Designing a minibinder against chromosome partitioning protein ParA

Target sequence, ParA: MFGFRKKAPENKGADEQEIDRQAESISEKITTLEQELANNPRAGETQKQLMLEYNRALSLFAKSRRFRQEIDPLFIKIDELRNTIRKSI

Starting binder sequence: DFHFSKLSPSRQRTFFKMFEVVFFTLGMITGDKTPEKNFKDFWNRGDPSVREMEDNFLPVFKSSKGKVSSKEPLSDVKDLFKVLLEMLKIAQN

Folding the sequences together gives this model.
Amino acid sequence: MFGFRKKAPENKGADEQEIDRQAESISEKITTLEQELANNPRAGETQKQLMLEYNRALSLFAKSRRFRQEIDPLFIKIDELRNTIRKSI
Amino acid sequence: DFHFSKLSPSRQRTFFKMFEVVFFTLGMITGDKTPEKNFKDFWNRGDPSVREMEDNFLPVFKSSKGKVSSKEPLSDVKDLFKVLLEMLKIAQN
Repeated sequence: MFGFRKKAPENKGADEQEIDRQAESISEKITTLEQELANNPRAGETQKQLMLEYNRALSLFAKSRRFRQEIDPLFIKIDELRNTIRKSI
Repeated sequence: DFHFSKLSPSRQRTFFKMFEVVFFTLGMITGDKTPEKNFKDFWNRGDPSVREMEDNFLPVFKSSKGKVSSKEPLSDVKDLFKVLLEMLKIAQN
């Protein structure tokens, strides 16, 4: 019976539900990091971590009908953070 | 093989900016801004294709493994690169 738990092929809807859960989770982490950065704007490690989470969020949002409309607002935040990081160098 | 010039100008700008995020972030985690410069130069030569993006830039992630202290950020940036290429293949209209 070992291995009977092999992954069954999932339909696209079930895969998207998991993507949506991950997108919600990463959106919460982004909010937390943005609050941390607002409280300490010179936190370079927070800036780097936030940029990485933005990259992960773009990957997830691109796969989700629910989150695709969030890509444009996210890109504005990414562009602002990138510019802030470049000015700090 | 899909060429980016087949997209509307607005979509071309959007994909350029998304790829720019990939290579900026790669430079941030590796300390090496050469891939970002090479991407911008490559894009500005005109009419890149999905295959050309793969051929010229996918190997950069493999060669960057020695420049990072952790593999997870590199894998995340590479995954975004692959997602963007798949979006281009789907977006051909």

All structures here, and every gain, loss or tie, are computed rather than measured.

1. Q: What happens when binder helix 1 takes the replacements Lys17 to Ile and Met28 to Trp? A: The variant ranks far worse than the starting design, which remains the current lead. Met28 rests against target Lys48, Met51 and Leu52, whereas Trp trades the last two for Gln47 and Ile85, perhaps because its rigid ring fits poorly. Position 17 also moves from target Phe75 to Asp79, a poor partner for nonpolar Ile.

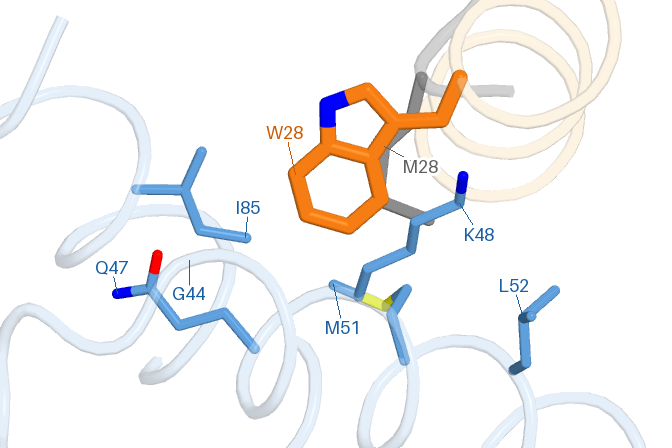
Binder Met28 to Trp, with the old side chain gray, the new one orange, and target residues including Lys48, Met51 and Leu52 blue. The close-ups each come from a single predicted structure, whose polar contacts are dashed; some don't hold up in repeat predictions, and the text doesn't count them.

2. Q: How do Val22 to Ile and Phe24 to Tyr, also in helix 1, fare? A: They score far below the current lead. Phe24 touches target Met51, Arg82, Ile85 and Arg86, but Tyr loses the last two, suggesting that its hydroxyl is hard to accommodate. Either residue at position 22 only grazes target Asn55.

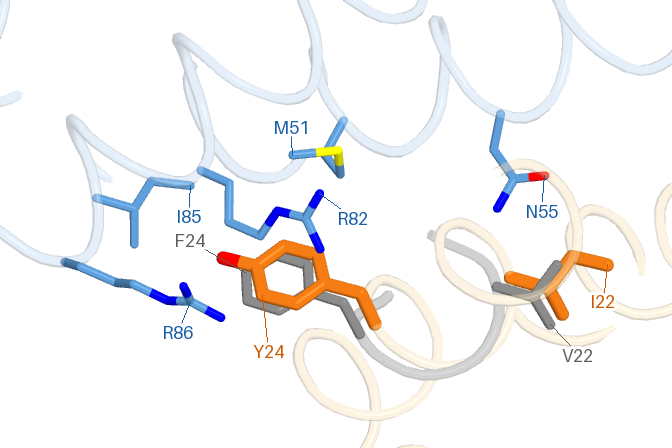
Phe24 to Tyr and Val22 to Ile, with target Met51, Asn55, Arg82 and Ile85.

3. Q: What about Val21 to Asn in helix 1 with Asp79 to Glu in helix 4? A: This variant ranks better and becomes the current lead. Asn21 keeps valine's contact with target Ile78 and adds a hydrogen bond to target Asn55. Asp79 only brushes target Ser59, while the longer Glu forms a salt bridge with target Lys63. Either new polar interaction could explain the gain.

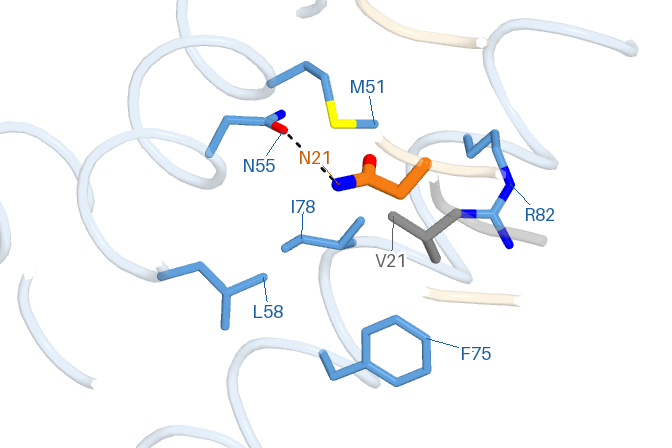
Val21 to Asn, with target Asn55, Ile78 and Arg82.

4. Q: What follows from Met28 to Lys with Lys40 to Thr in helix 2? A: Predicted affinity is far lower. Thr40 removes a positive charge near target Arg86, which looks helpful, but Lys28 gives up methionine's contacts with target Lys48, Met51 and Leu52. A charged tip probably suits this greasy, lysine-bordered patch badly.

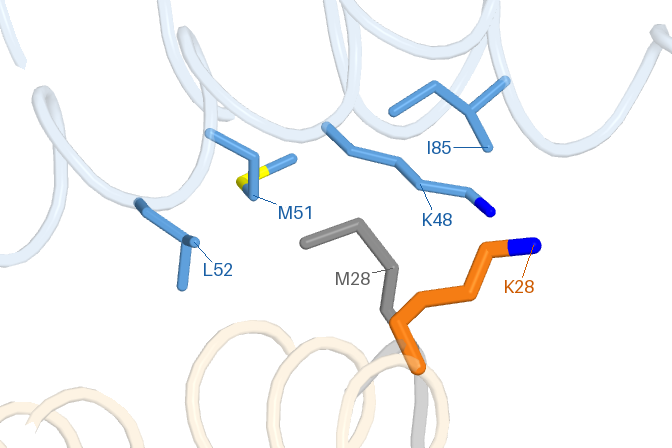
Met28 to Lys, with target Lys48, Met51, Leu52 and Ile85.

5. Q: How does the binder respond to Glu36 to Ile in helix 2 and Leu80 to Thr in helix 4? A: It ranks worse. Ile36 forfeits a salt bridge to target Arg86. Leu80 lies against target Asn55 and Leu58; Thr keeps the Leu58 contact and hydrogen-bonds to target Ser59 and the Asn55 backbone. The added bonds apparently do not repay what is lost.

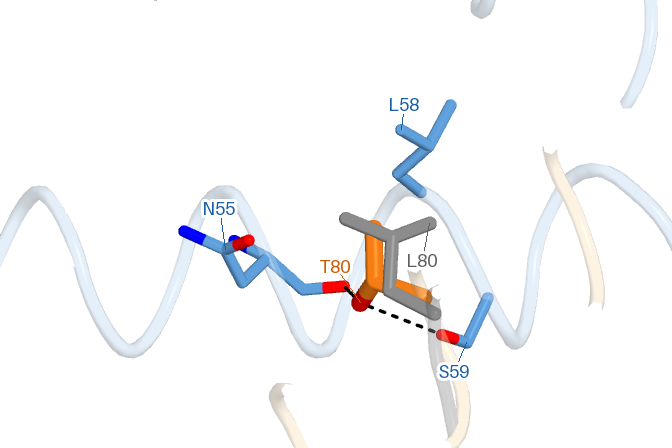
Leu80 to Thr, with target Asn55, Leu58 and Ser59.

6. Q: What do Asn21 to Gln and Phe24 to Asp do together? A: They make a far poorer predicted binder. The variant has no reliable modelled placement, so its contacts are unknown. Stripping the ring away from target Arg82, Ile85 and Arg86 is a plausible cause, though a longer amide at position 21 might also miss target Asn55.

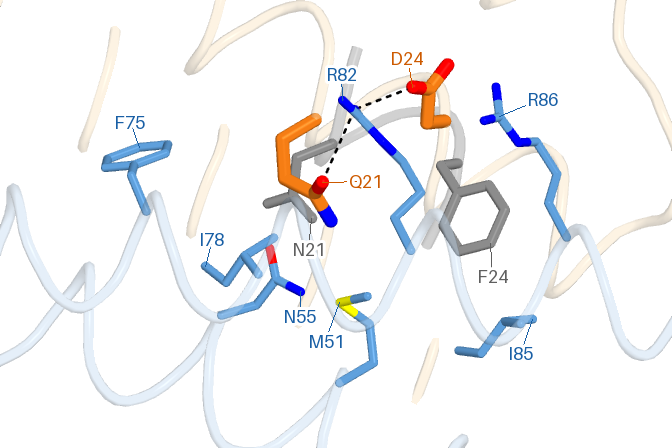
Asn21 to Gln and Phe24 to Asp, with target Asn55, Ile78, Arg82 and Ile85.

7. Q: Where do Ser10 to Val and Met28 to Gln, both in helix 1, leave the design? A: It scores far below the current lead. Position 10 has no lasting target contact either way. Gln is about as long as Met, yet loses target Met51 and Leu52 and merely skims Lys48 and Ile85, suggesting that nonpolar character matters here.

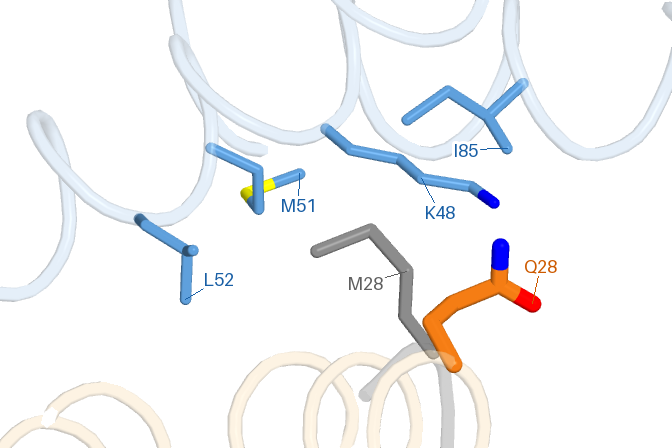
Met28 to Gln, with target Lys48, Met51, Leu52 and Ile85.

8. Q: What comes of Thr14 to Ser and Asn21 to Tyr in helix 1? A: The variant ranks far worse. Position 14 still touches target Phe2. Tyr21 spreads across target Met51, Asn55, Leu58 and Ile78 and hydrogen-bonds to the target backbone, but binder Thr25 loses its packing and hydrogen bond with target Asn55. The large ring may gain contacts at its neighbor's expense.

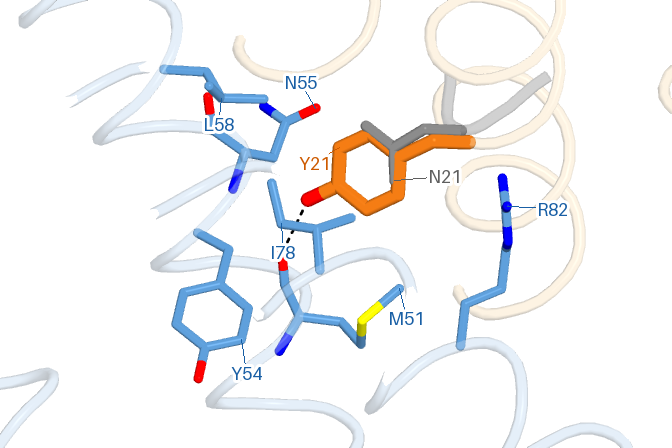
Asn21 to Tyr, with target Met51, Asn55, Leu58 and Ile78.

9. Q: How does Glu36 to Pro fare alongside Ile90 to Leu in helix 4? A: Predicted affinity is far lower, and no dependable arrangement of the complex emerges. In the current lead, Glu36 pairs with target Arg86 and Ile90 touches target Pro9. Proline removes that negative charge and may also distort helix 2.

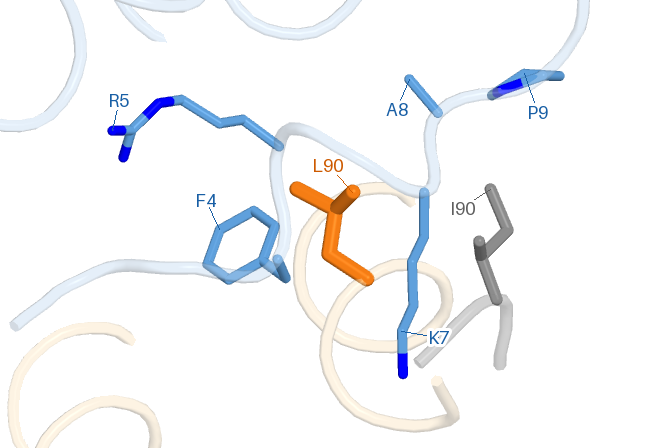
Ile90 to Leu, with the variant overlaid on the earlier pose near target Phe4, Arg5 and Pro9.

10. Q: What is the effect of Asp76 to Glu and Val83 to Ile in helix 4? A: The pair ranks worse. Locally both look useful: Glu76 adds a salt bridge to an existing contact with target Arg56, and Ile83 reaches target Ala62 as well as Ser59. However, binder Lys17 leaves target Phe75 and binder Phe24 leaves target Arg86, which may outweigh those gains.

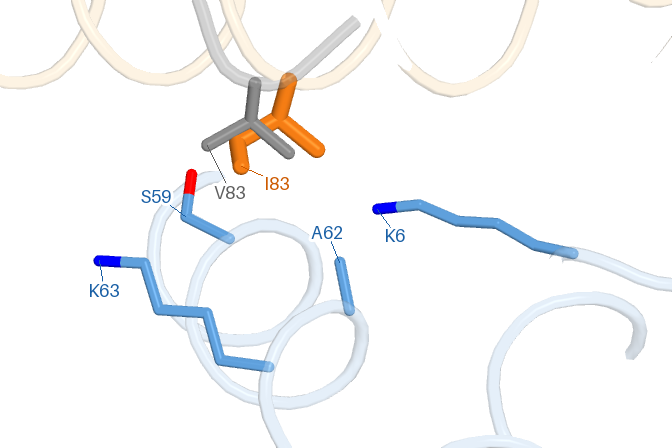
Val83 to Ile, with target Ser59, Ala62 and Lys63.

11. Q: What if Asp76 to Glu comes with Val22 to Ile? A: The variant scores above the current lead, and both replacements are kept. The binder shifts on the target. Position 76 leaves target Arg56 for a salt bridge with Lys48, a hydrogen bond with Gln49 and contact with Leu52, despite nearing the target's negative Glu45. Ile22 meets target Asn55, where Val had no stable contact, and binder Thr14 and Met18 reach target Phe75 and Ile71, respectively. Each replacement appeared earlier in a poorer variant, so context seems to matter.

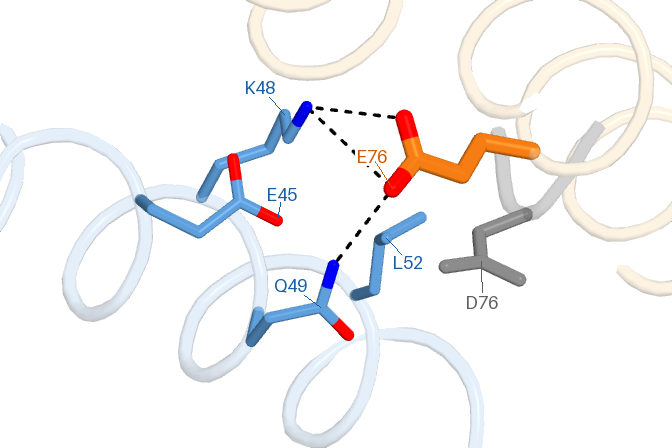
Asp76 to Glu, with the earlier binder overlaid on the variant's pose near target Glu45, Lys48, Gln49 and Leu52.

12. Q: How do Lys37 to Ser in helix 2 and Val83 to Ile compare with the current lead? A: Predicted affinity is higher, so both carry forward. Neither residue at position 37 steadily engages the target, and Ile83 touches target Asn55 and Arg56 just as Val does in this pose. Binder Leu80 gains target Leu52, but the contacts do not clearly explain the improvement.

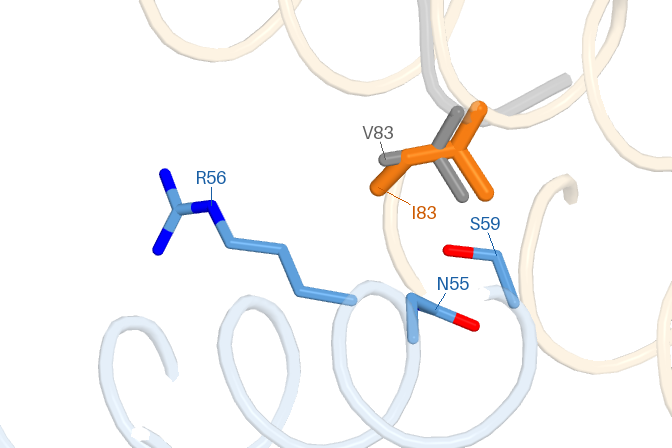
Val83 to Ile, with target Asn55, Arg56 and Ser59.

13. Q: What happens with Glu20 to Gln and Ile22 to Tyr in helix 1? A: The result is a far poorer predicted binder. Neutral Gln loses the salt bridge to target Arg82, while Tyr22, like Ile in the current lead, hardly reaches target Asn55. The binder moves, and its Asn21 loses a hydrogen bond to that same arginine. A weaker hold on target Arg82 is a likely contributor.

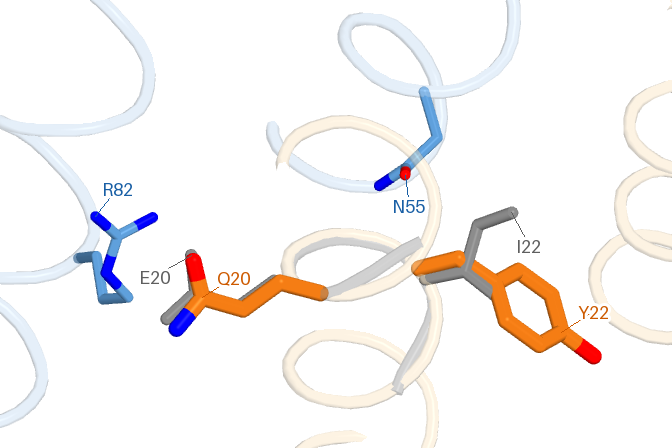
Glu20 to Gln and Ile22 to Tyr, with target Asn55 and Arg82.

14. Q: What about Phe2 to Leu in a binder loop, together with Glu76 to Asp? A: The variant ranks about level, and the current lead stays. Position 2 makes no persistent target contact in either form. The shorter Asp76 keeps target Leu52 and loses the bridge to target Lys48, but also escapes target Glu45, so the electrostatic changes may cancel.

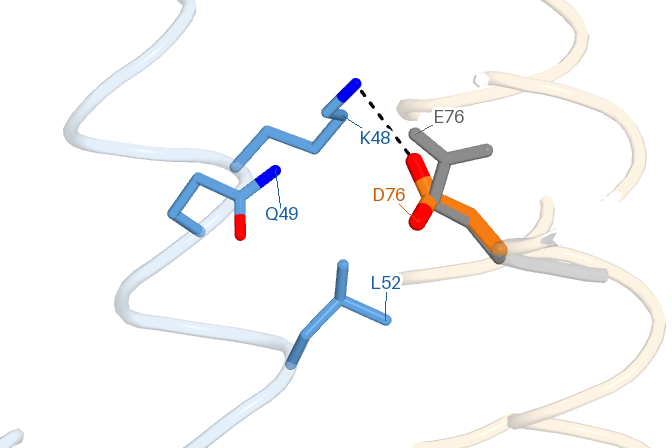
Glu76 to Asp, with target Lys48, Gln49 and Leu52.

15. Q: How do Asn56 to Tyr and Val60 to Ile in binder helix 3 fare? A: They rank far worse, although neither position steadily touches the target before or after. The pose changes: binder Met18 loses target Leu58 and Ile71, and binder Thr25 loses target Met51, while new salt bridges form elsewhere. The effect is presumably indirect, perhaps through altered packing of the binder's helices.

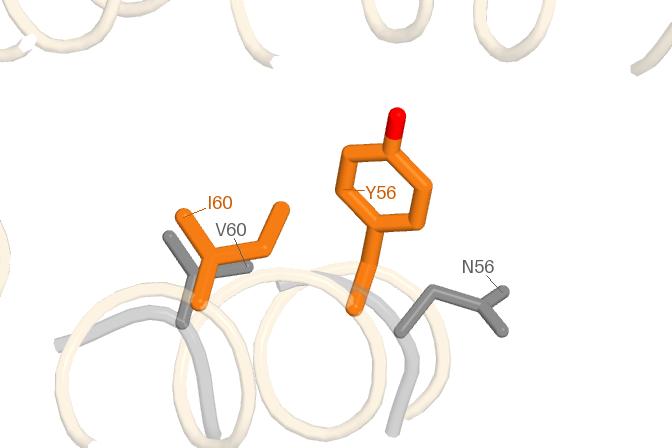
Asn56 to Tyr and Val60 to Ile, with the earlier binder overlaid on the variant's pose and no target residue near enough to draw.

16. Q: What do Glu20 to Ile and Phe24 to Met bring? A: The variant scores far below the current lead and cannot be placed on the target with confidence. Ile cannot reproduce glutamate's salt bridge to target Arg82, and flexible Met may substitute poorly for a flat ring against target Met51, Arg82 and Ile85.

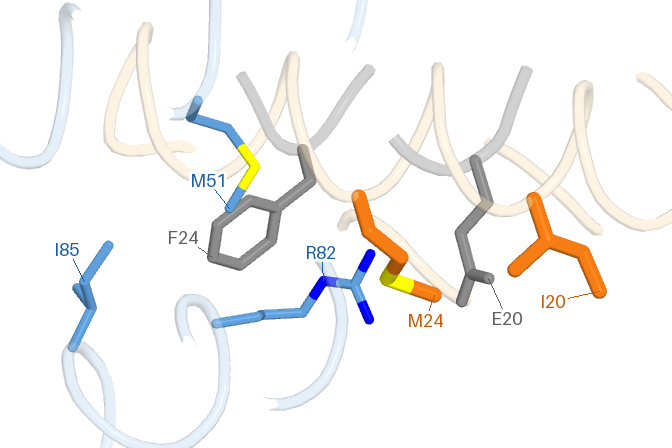
Phe24 to Met and Glu20 to Ile, with target Met51, Arg82 and Ile85.

The best design is variant 12, which ranks far better than the start and has a confidently predicted interface. It carries Val21 to Asn, Val22 to Ile, Lys37 to Ser, Asp76 to Glu, Asp79 to Glu and Val83 to Ile.

Final binder sequence: DFHFSKLSPSRQRTFFKMFENIFFTLGMITGDKTPESNFKDFWNRGDPSVREMEDNFLPVFKSSKGKVSSKEPLSEVKELFKILLEMLKIAQN

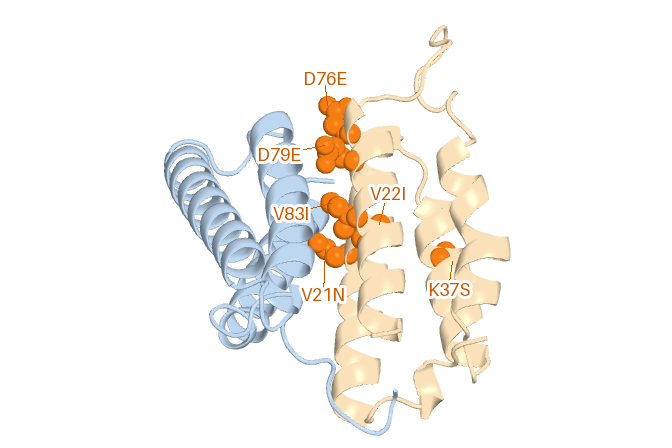
The final complex, with the target pale blue, the binder pale orange and side chains that differ from the start as orange spheres.

The predictions favor a binder that meets ParA with helices 1 and 4, although paired replacements leave each position's role an inference. On helix 1, they favor an aromatic Phe24 against target Met51, Arg82 and Ile85, and a flexible, nonpolar Met28 beside target Lys48 and Met51. Acidic Glu20 pairs with target Arg82, while the small, polar Asn21 and Thr25 hydrogen-bond to target Asn55. Binder Thr14, Lys17 and Met18 cover target Phe75.

On helix 4, nonpolar Leu80, Ile83, Met87 and Ile90 follow the target helix from Leu52 to Lys63. Binder Glu76, Glu79 and Glu86 pair with target Lys48, Arg56 and Lys63, respectively, though Asp seems tolerable at 76. The predictions disfavor variants that replace binder Phe24, put polar or bulky residues at 28, enlarge Asn21 or remove the acid at 20 or 36. They also caution against gaining local contacts, or altering helix 3, at the cost of helix 1's fit to the target.